Binder design against a Spirosoma response regulator receiver protein

Target sequence: MNTLPLFNSTTLPPLVLVLDDDEDDCFLLTHLVNELFSEQVSLVCTTNQADFLAQVASPEQALALIMLDYHLPLTTAEELICYIRAQADLQPVPVVVWSAQATPQQQQACLVNGASDYLAKQTGLGNLSAQLHQVFTRYILPLSGSSYR

Starting binder sequence: QRRLRRRRAKLEFYDFIYDFLSSDFEDYEEALEAAEARRGYWEEVFPGDEEAFERFFGAFLEHLRRRRERRRRRRRRQ

A model of the two together, with the target as the first chain:
């Protein structure tokens, strides 16, 4: 019964999709995650809403987590969360808001509108790496690795 | 153990990149020269994957050039 990998080795890793208009953040996230979590997580960081929505529409990878910067140039995080929660096929996907500037009002508004979590961006690579590990462990990695006994 | 040391060396390299991107340089030509001056050091200490290092370091330098162009455009509009 369990002599083969559960879903075969041709399955792409779970996708983390990020919307953050800061190109430095996207550069760091893309390279850091693909290096430290290779084969466990695939991360795509988009810098604008149009590219983000195009990725959401793609059926080729299992979308496992959405991460949104709070401050976006053309929309608010709350509005985008509401849009995501209105899509039936995205209902099970966790949405984490990830922001350098966090007020309690912003946090509450995101959570009330359906965000799974609201996190302050960490400064320093060690703190950032630890935060990413915690987020991925909570929302992705137990699903990928918890079946190994 | 060899895999752990290689991972640590890569993390130290990414920490350098992170600190560099977090710096607010007034002279990006000087910043690009400073980053390039460290290439030999990082190439020497980055274990076991010279092709990956060359690809990433080139991407990092190109990102710095594009970052400079973005800041010049934003300053003109202000």
């Amino acid at each position: 019964m369990n002599t083969l990998p559960l879903f075969n080795s041709t399955t792409l890793p779970p996708l983390v999709l990020v919307l953050d208009d800061d190109e430095d953040d996207c550069f760091l996230l893309t390279h850091l995650v693909n290096e430290l979590f290779s084969e466990q997580v695939s991360l795509v960081c988009t810098t604008n809403q149009a590219d983000f929505l195009a990725q959401v529409a793609s059926p080729e990878q299992a979308l496992a987590l959405i991460m949104l910067d709070y401050h976006l140039p053309l929309t608010t995080a709350e509005e985008l969360i509401c849009y995501i929660r209105a899509q039936a096929d995205l209902q099970p996907v966790p949405v984490v808001v990830w922001s350098a500037q966090a007020t309690p009002q912003q946090q509450q508004a995101c959570l009330v509108n359906g965000a799974s979590d609201y996190l302050a961006k960490q400064t320093g690579l060690g703190n950032l790496s630890a935060q990413l590990h915690q987020v991925f462990t909570r929302y992705i990695l137990p699903l990928s690795g918890s079946s190994y006994r | 153990q060899r895999r752990l040391r290689r991972r640590r060396a890569k993390l130290e390299f990414y920490d350098f990149i992170y600190d560099f991107l977090s710096s607010d340089f007034e002279d990006y030509e000087e910043a690009l020269e400073a980053a390039e001056a460290r290439r030999g050091y990082w190439e020497e200490v980055f274990p076991g994957d010279e092709e990956a290092f060359e690809r990433f370091f080139g991407a990092f330098l190109e990102h710095l050039r594009r970052r400079r162009e973005r800041r010049r455009r934003r300053r003109r509009r202000q």

All structures and binding changes described here are computed predictions, with nothing measured in the lab.

Variant 1. D15M/H63M changes the starting binder, the initial baseline. In its first helix, Asp15 rests on target Leu125; in its third, His63 contacts target Glu23 and Phe27 and hydrogen-bonds to Asp24. The variant is predicted to bind worse than the baseline. It has no reliable placement on the target. Methionine cannot replace the histidine's hydrogen bond, which may contribute.

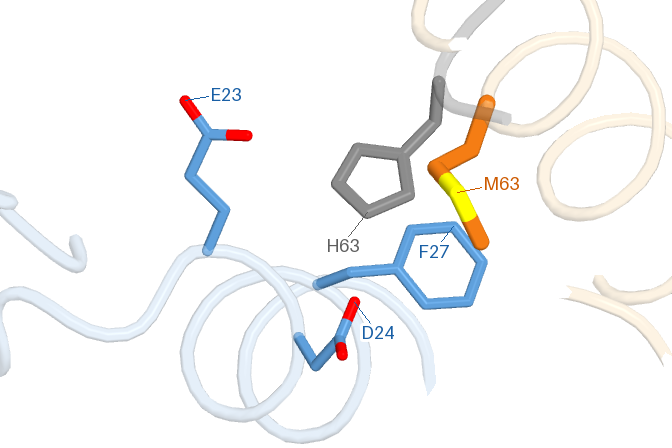
H63M beside target Glu23, Asp24 and Phe27, with the old side chain gray, the new one orange and target residues blue. These views use one predicted model apiece and draw its polar contacts as dashes; some don't hold up in repeat predictions, and the text doesn't count them.

Variant 2. L21M/A59K replaces first-helix Leu21, which lies against target Phe27 and Leu28, and third-helix Ala59, which grazes Phe27. With these mutations, expected affinity is lower. The binding geometry is uncertain, though a flexible methionine or a charged lysine may suit this hydrophobic patch poorly.

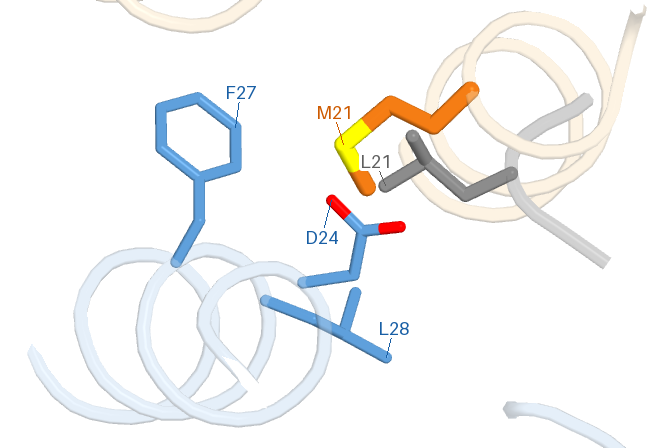
L21M beside target Asp24, Phe27 and Leu28.

Variant 3. Y18T/H63K/R67Y/R70V changes His63 and three more binder residues. First-helix Tyr18 contacts target Leu28, Gly124 and Leu125 and hydrogen-bonds to the Gly124 backbone, while third-helix Arg67 and Arg70 form salt bridges with target Asp24 and Glu23, respectively. In a word, the prediction is worse. No dependable complex emerges, plausibly because the tyrosine's reach and both arginines go at once.

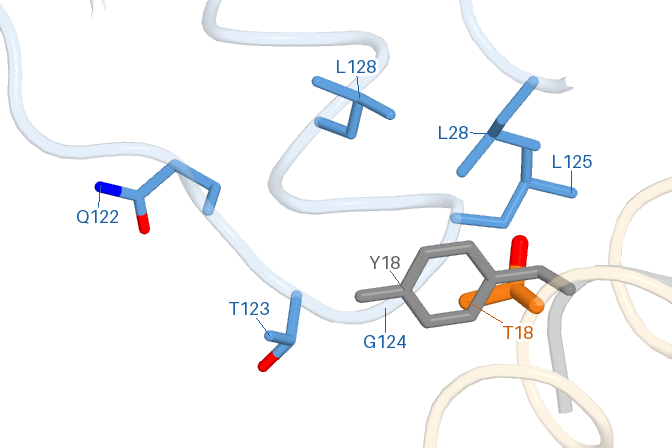
Y18T beside target Leu28 and Gln122 through Leu125.

Variant 4. R7M/F56Y/F60M/H63F again replaces His63, along with first-helix Arg7, which brushes target Leu36, and third-helix Phe56 and Phe60. Both phenylalanines contact target Phe27, and Phe56 also meets His31. The model makes this a poorer binder than the baseline. Its position is unresolved; losing the hydrogen bond to Asp24 is one possible cause among several.

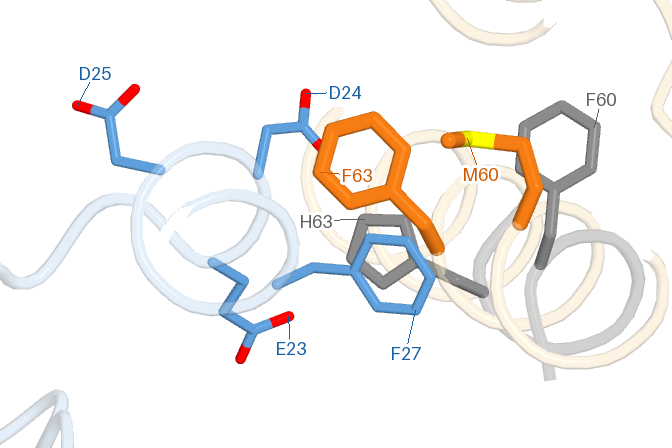
H63F/F60M laid onto the earlier design's pose, near target Glu23, Asp24 and Phe27.

Variant 5. R7Y/L11F/L21F puts rings along the first helix, where Arg7 skims target Leu36, Leu11 skims Leu36 and Leu125, and Leu21 meets Phe27 and Leu28. Predicted affinity falls. The rings may be too bulky for this face, but without a trustworthy complex that remains a guess.

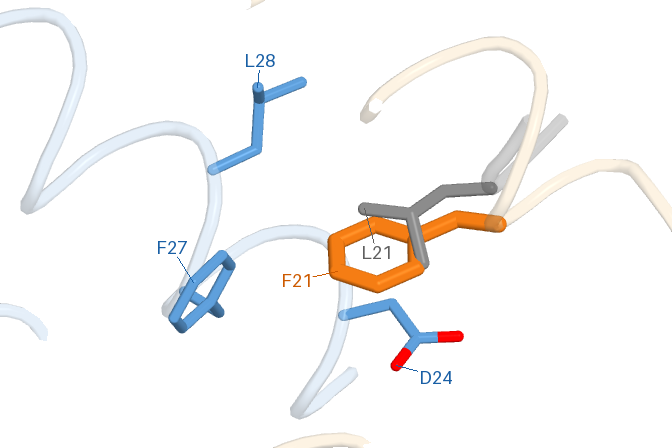
L21F beside target Asp24, Phe27 and Leu28.

Variant 6. H63I changes only the binder histidine that contacts target Glu23, Asp24 and Phe27. The computed verdict is worse. The binder again lacks a convincing placement. Methionine, lysine and phenylalanine here all accompanied losses, and this isolated change suggests that histidine's combination of a flat ring and a hydrogen bond to Asp24 is hard to replace.

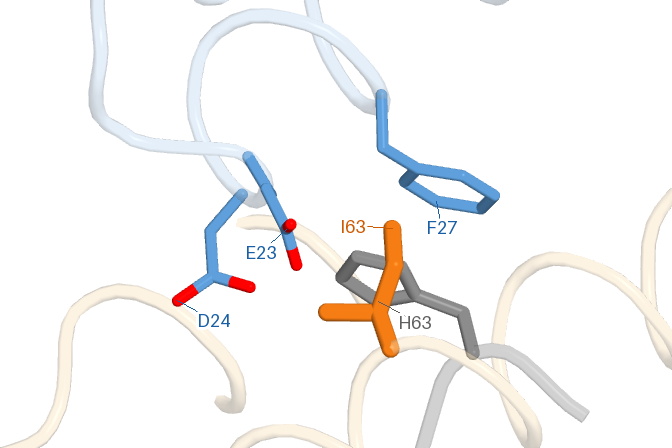
H63I beside target Glu23, Asp24 and Phe27.

Variant 7. K10R/L11F/D15M/F60K alters first-helix Lys10, salt-bridged to target Glu35, together with Leu11 near target Leu36, Asp15 on Leu125 and Phe60 on Phe27. This is expected to be a weaker binder than the baseline. No arrangement is predicted with confidence. Trading an aromatic partner of Phe27 for a charge could be costly, though nothing isolates it.

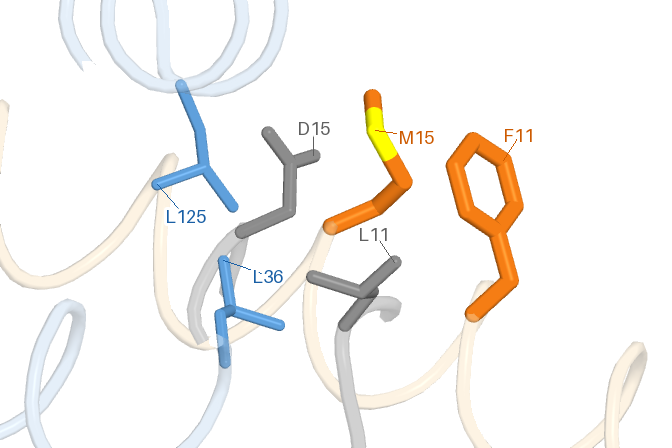
L11F/D15M laid onto the earlier design's pose, near target Leu36 and Leu125.

Variant 8. Y14F/D15I/L21Y/F56Y removes the hydroxyl of first-helix Tyr14, which touches and hydrogen-bonds to target Glu35. It also replaces Asp15 by target Leu125, Leu21 by Phe27 and Leu28, and Phe56 by Phe27 and His31. Modelled affinity drops. The docking is too uncertain to explain why, although every replacement of Leu21 so far has accompanied a loss.

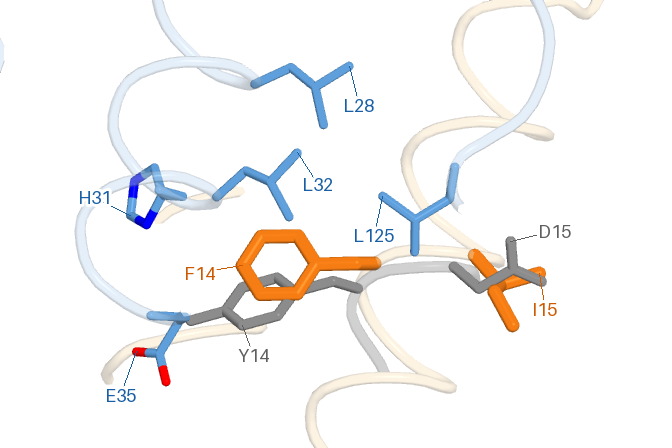
Y14F/D15I beside target Leu28, His31, Leu32, Glu35 and Leu125.

Variant 9. D15F/F60I exchanges the binder's aspartate on target Leu125 and its phenylalanine on target Phe27. Summed up, the prediction is worse, and the baseline remains the starting design. No credible complex forms. Position 15 may prefer a polar residue despite its hydrophobic neighbor, but it has not been changed alone.

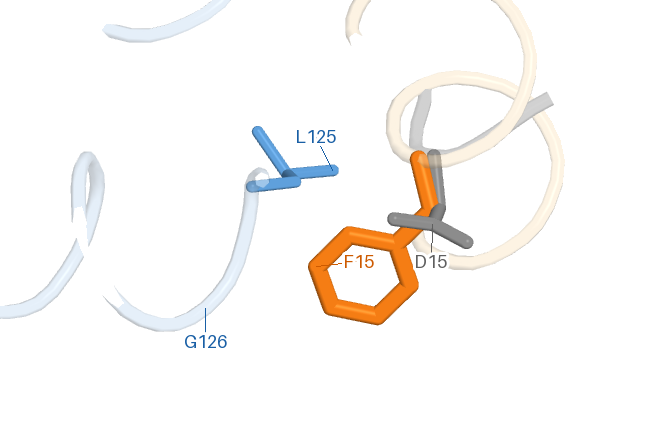
D15F beside target Leu125 and Gly126.

Variant 10. Y14L replaces the binder tyrosine that hydrogen-bonds to target Glu35. The variant is predicted to bind better and becomes the baseline. Leu14 sits against target His31 and Leu32, binder Ile17 gains contact with Phe27, and binder Leu21 trades Phe27 for Asp24. A compact aliphatic side chain probably seats the helix better than a ring, outweighing the lost hydrogen bond.

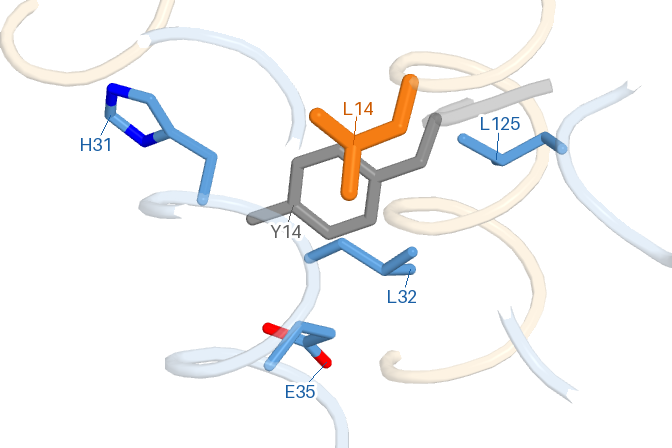
Y14L beside target His31, Leu32, Glu35 and Leu125.

Variant 11. K10R swaps the binder lysine that touches target Glu35 and forms a salt bridge with it. Expected affinity is about the same, so the baseline stays. Arg10 makes the same interactions, suggesting that either positive side chain serves.

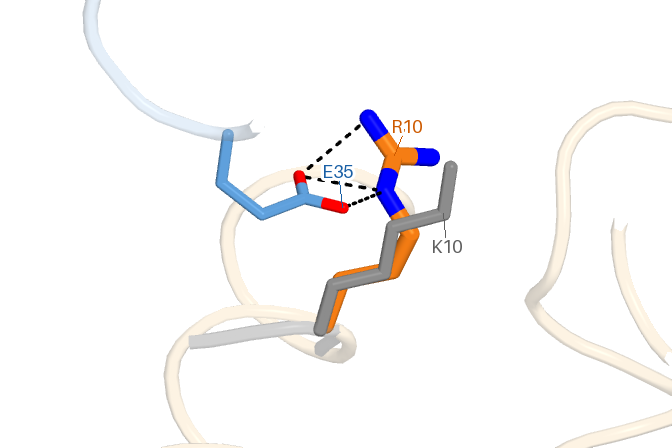
K10R beside target Glu35.

Variant 12. L4E/K10R/L11M/F56L combines that swap with changes at Leu4, which has no steady contact, Leu11, now against target Glu35 and Leu36, and Phe56, against target His31. The model's answer is better, and all four mutations carry forward. Met11 adds contact with target Leu32, Leu56 only grazes His31, and binder Ala59 settles against Phe27. Arg10 keeps its salt bridge and Glu4 stays clear. Methionine's reach may help, but the credit cannot be divided.

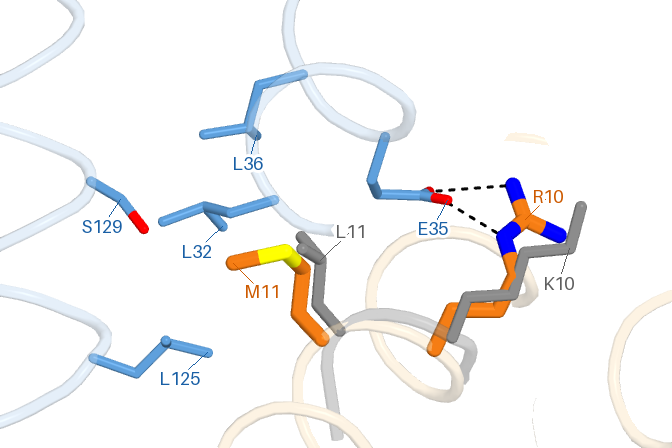
L11M/K10R beside target Leu32, Glu35, Leu36, Leu125 and Ser129.

Variant 13. R7H replaces a binder arginine that only brushes target Glu35 and Leu36. This is predicted to be about as good a binder as the baseline, and is not kept. His7 leans on Glu35 and hydrogen-bonds to it. The new bond may add little because binder Arg10 already engages that carboxylate.

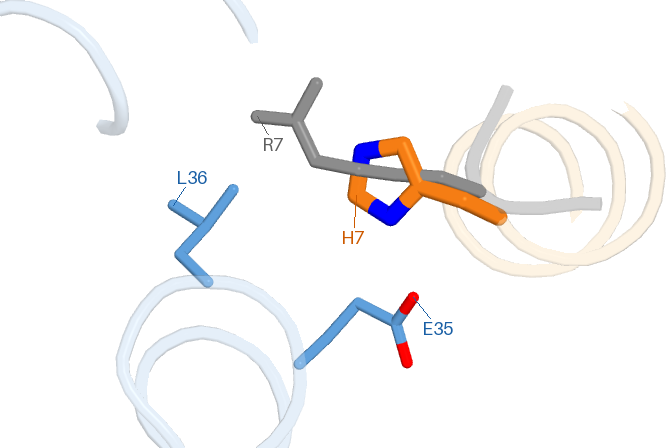
R7H beside target Glu35 and Leu36.

Variant 14. I17W/L56H/R70K changes first-helix Ile17, on target Phe27 and Leu28, Leu56, at the edge of target His31, and Arg70, salt-bridged to target Glu23. Computed affinity is far lower, and the baseline stands. Trp17 loses Phe27 and scarcely reaches Leu28, His56 remains marginal, and Lys70 holds no steady contact. Poorer hydrophobic fit and the missing salt bridge are both likely causes.

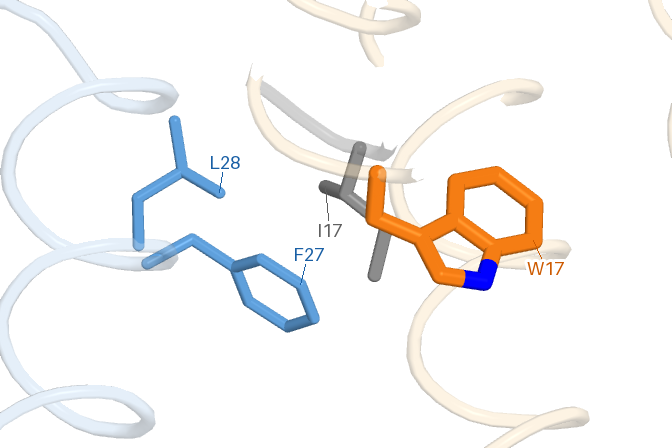
I17W beside target Phe27 and Leu28.

Variant 15. R7H/D15E/R68Y changes Arg7, near target Glu35 and Leu36, Asp15, on target Leu125, and third-helix Arg68, which has no steady contact. The prediction is better, making this the baseline. His7 again hydrogen-bonds to Glu35, Glu15 keeps the Leu125 contact, and Tyr68 stays off the target. Since R7H alone was neutral, the gain presumably involves D15E or R68Y, though the contacts do not explain it.

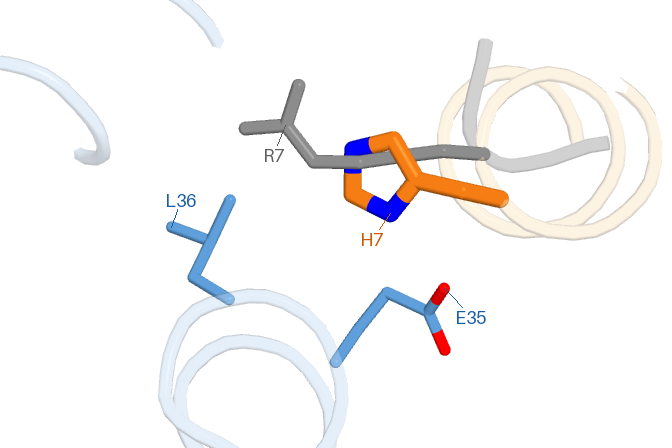
R7H beside target Glu35 and Leu36.

Variant 16. Y18D/R67N replaces the binder tyrosine spanning target Leu28, Gly124 and Leu125, and the arginine salt-bridged to target Asp24. The variant is expected to bind far worse and is dropped. Asp18 keeps only Leu28, losing the backbone hydrogen bond, and binder Leu21 leaves Leu28. Asn67 hydrogen-bonds to Asp24, which also gains a salt bridge from binder Arg70. As with threonine, position 18 is probably left too short to reach the target loop, although position 67 also loses its charge.

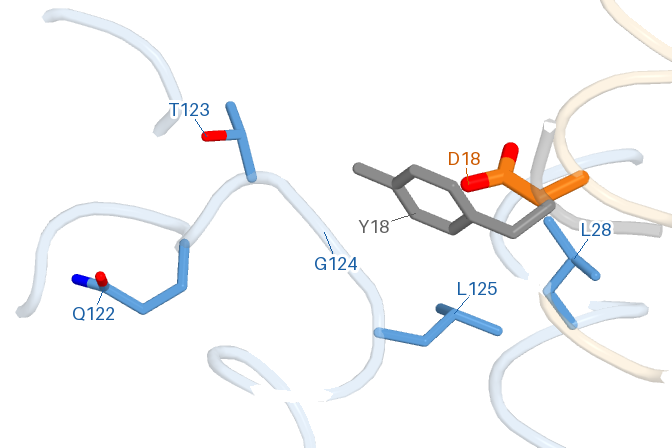
Y18D beside target Leu28 and Gln122 through Leu125.

Variant 17. R10L/I17V/F60M changes Arg10, salt-bridged to target Glu35, Ile17, on target Phe27, and Phe60, now only skimming Phe27. Predicted affinity falls sharply, leaving the baseline in place. Val17 and Met60 keep similar contacts, and binder Leu21 regains Phe27. However, Leu10 and His7 move from Glu35 to target Leu36, and Met11 leaves Glu35 and picks up target Leu125. Losing the charge at position 10 plausibly releases this whole group from Glu35.

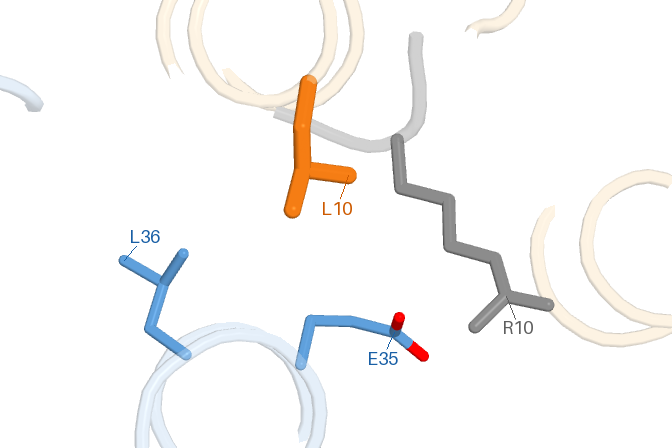
R10L beside target Glu35 and Leu36.

Variant 18. P47E/R67K replaces Pro47, in a binder loop with no steady target contact, and Arg67, salt-bridged to target Asp24. In a word, the model says better, and both mutations are kept. Lys67 preserves the contact and salt bridge, while Glu47 stays away from the target. The contacts do not account for the gain, which could come from either change.

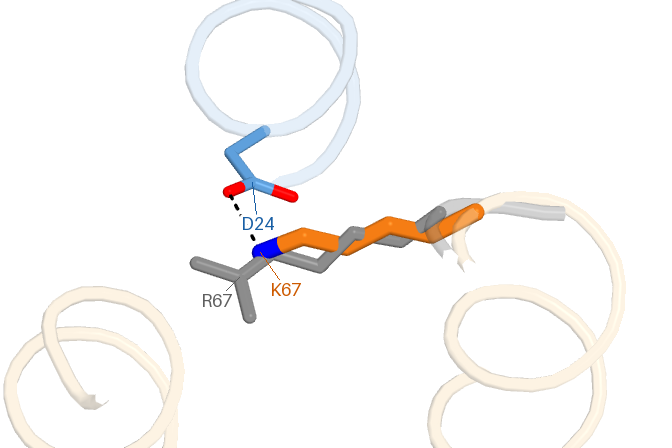
R67K beside target Asp24.

Variant 18 is the best design overall, carrying L4E/R7H/K10R/L11M/Y14L/D15E/P47E/F56L/R67K/R68Y. It is predicted to bind far better than the start, with a confidently modelled interface.

Final binder sequence: QRRERRHRARMEFLEFIYDFLSSDFEDYEEALEAAEARRGYWEEVFEGDEEAFERLFGAFLEHLRRKYERRRRRRRRQ

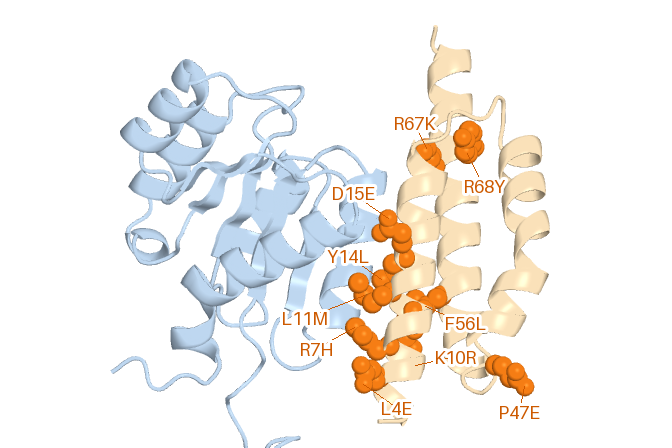
The final complex, with the target pale blue, the binder pale orange and side chains that differ from the start as orange spheres.

The predictions favor a binder whose first helix lays aliphatic side chains along target Phe27, Leu28, His31, Leu32 and Leu36. Leucine at binder position 14 is the one improvement traced to a single mutation, and Met11, Ile17 and Leu21 complete that surface. Binder Tyr18 reaches across to target Leu125 and hydrogen-bonds to the Gly124 backbone, while an acidic residue at position 15 rests on Leu125. From the third helix, Ala59 also meets target Phe27.

Around this patch, the predictions favor partners for the target's acids: lysine or arginine at binder position 10 for Glu35, His63 and a positive residue at 67 for Asp24, and Arg70 for Glu23. Binder His7 adds a hydrogen bond to Glu35 but is neutral alone.

The clearest change to avoid is replacing binder His63. On the weaker evidence of combined mutations, the predictions also disfavor rings at binder positions 11, 17 and 21, hydrophobic residues at 15, short side chains at 18, replacing Phe60 or Arg70, and removing the charge at 10 or 67.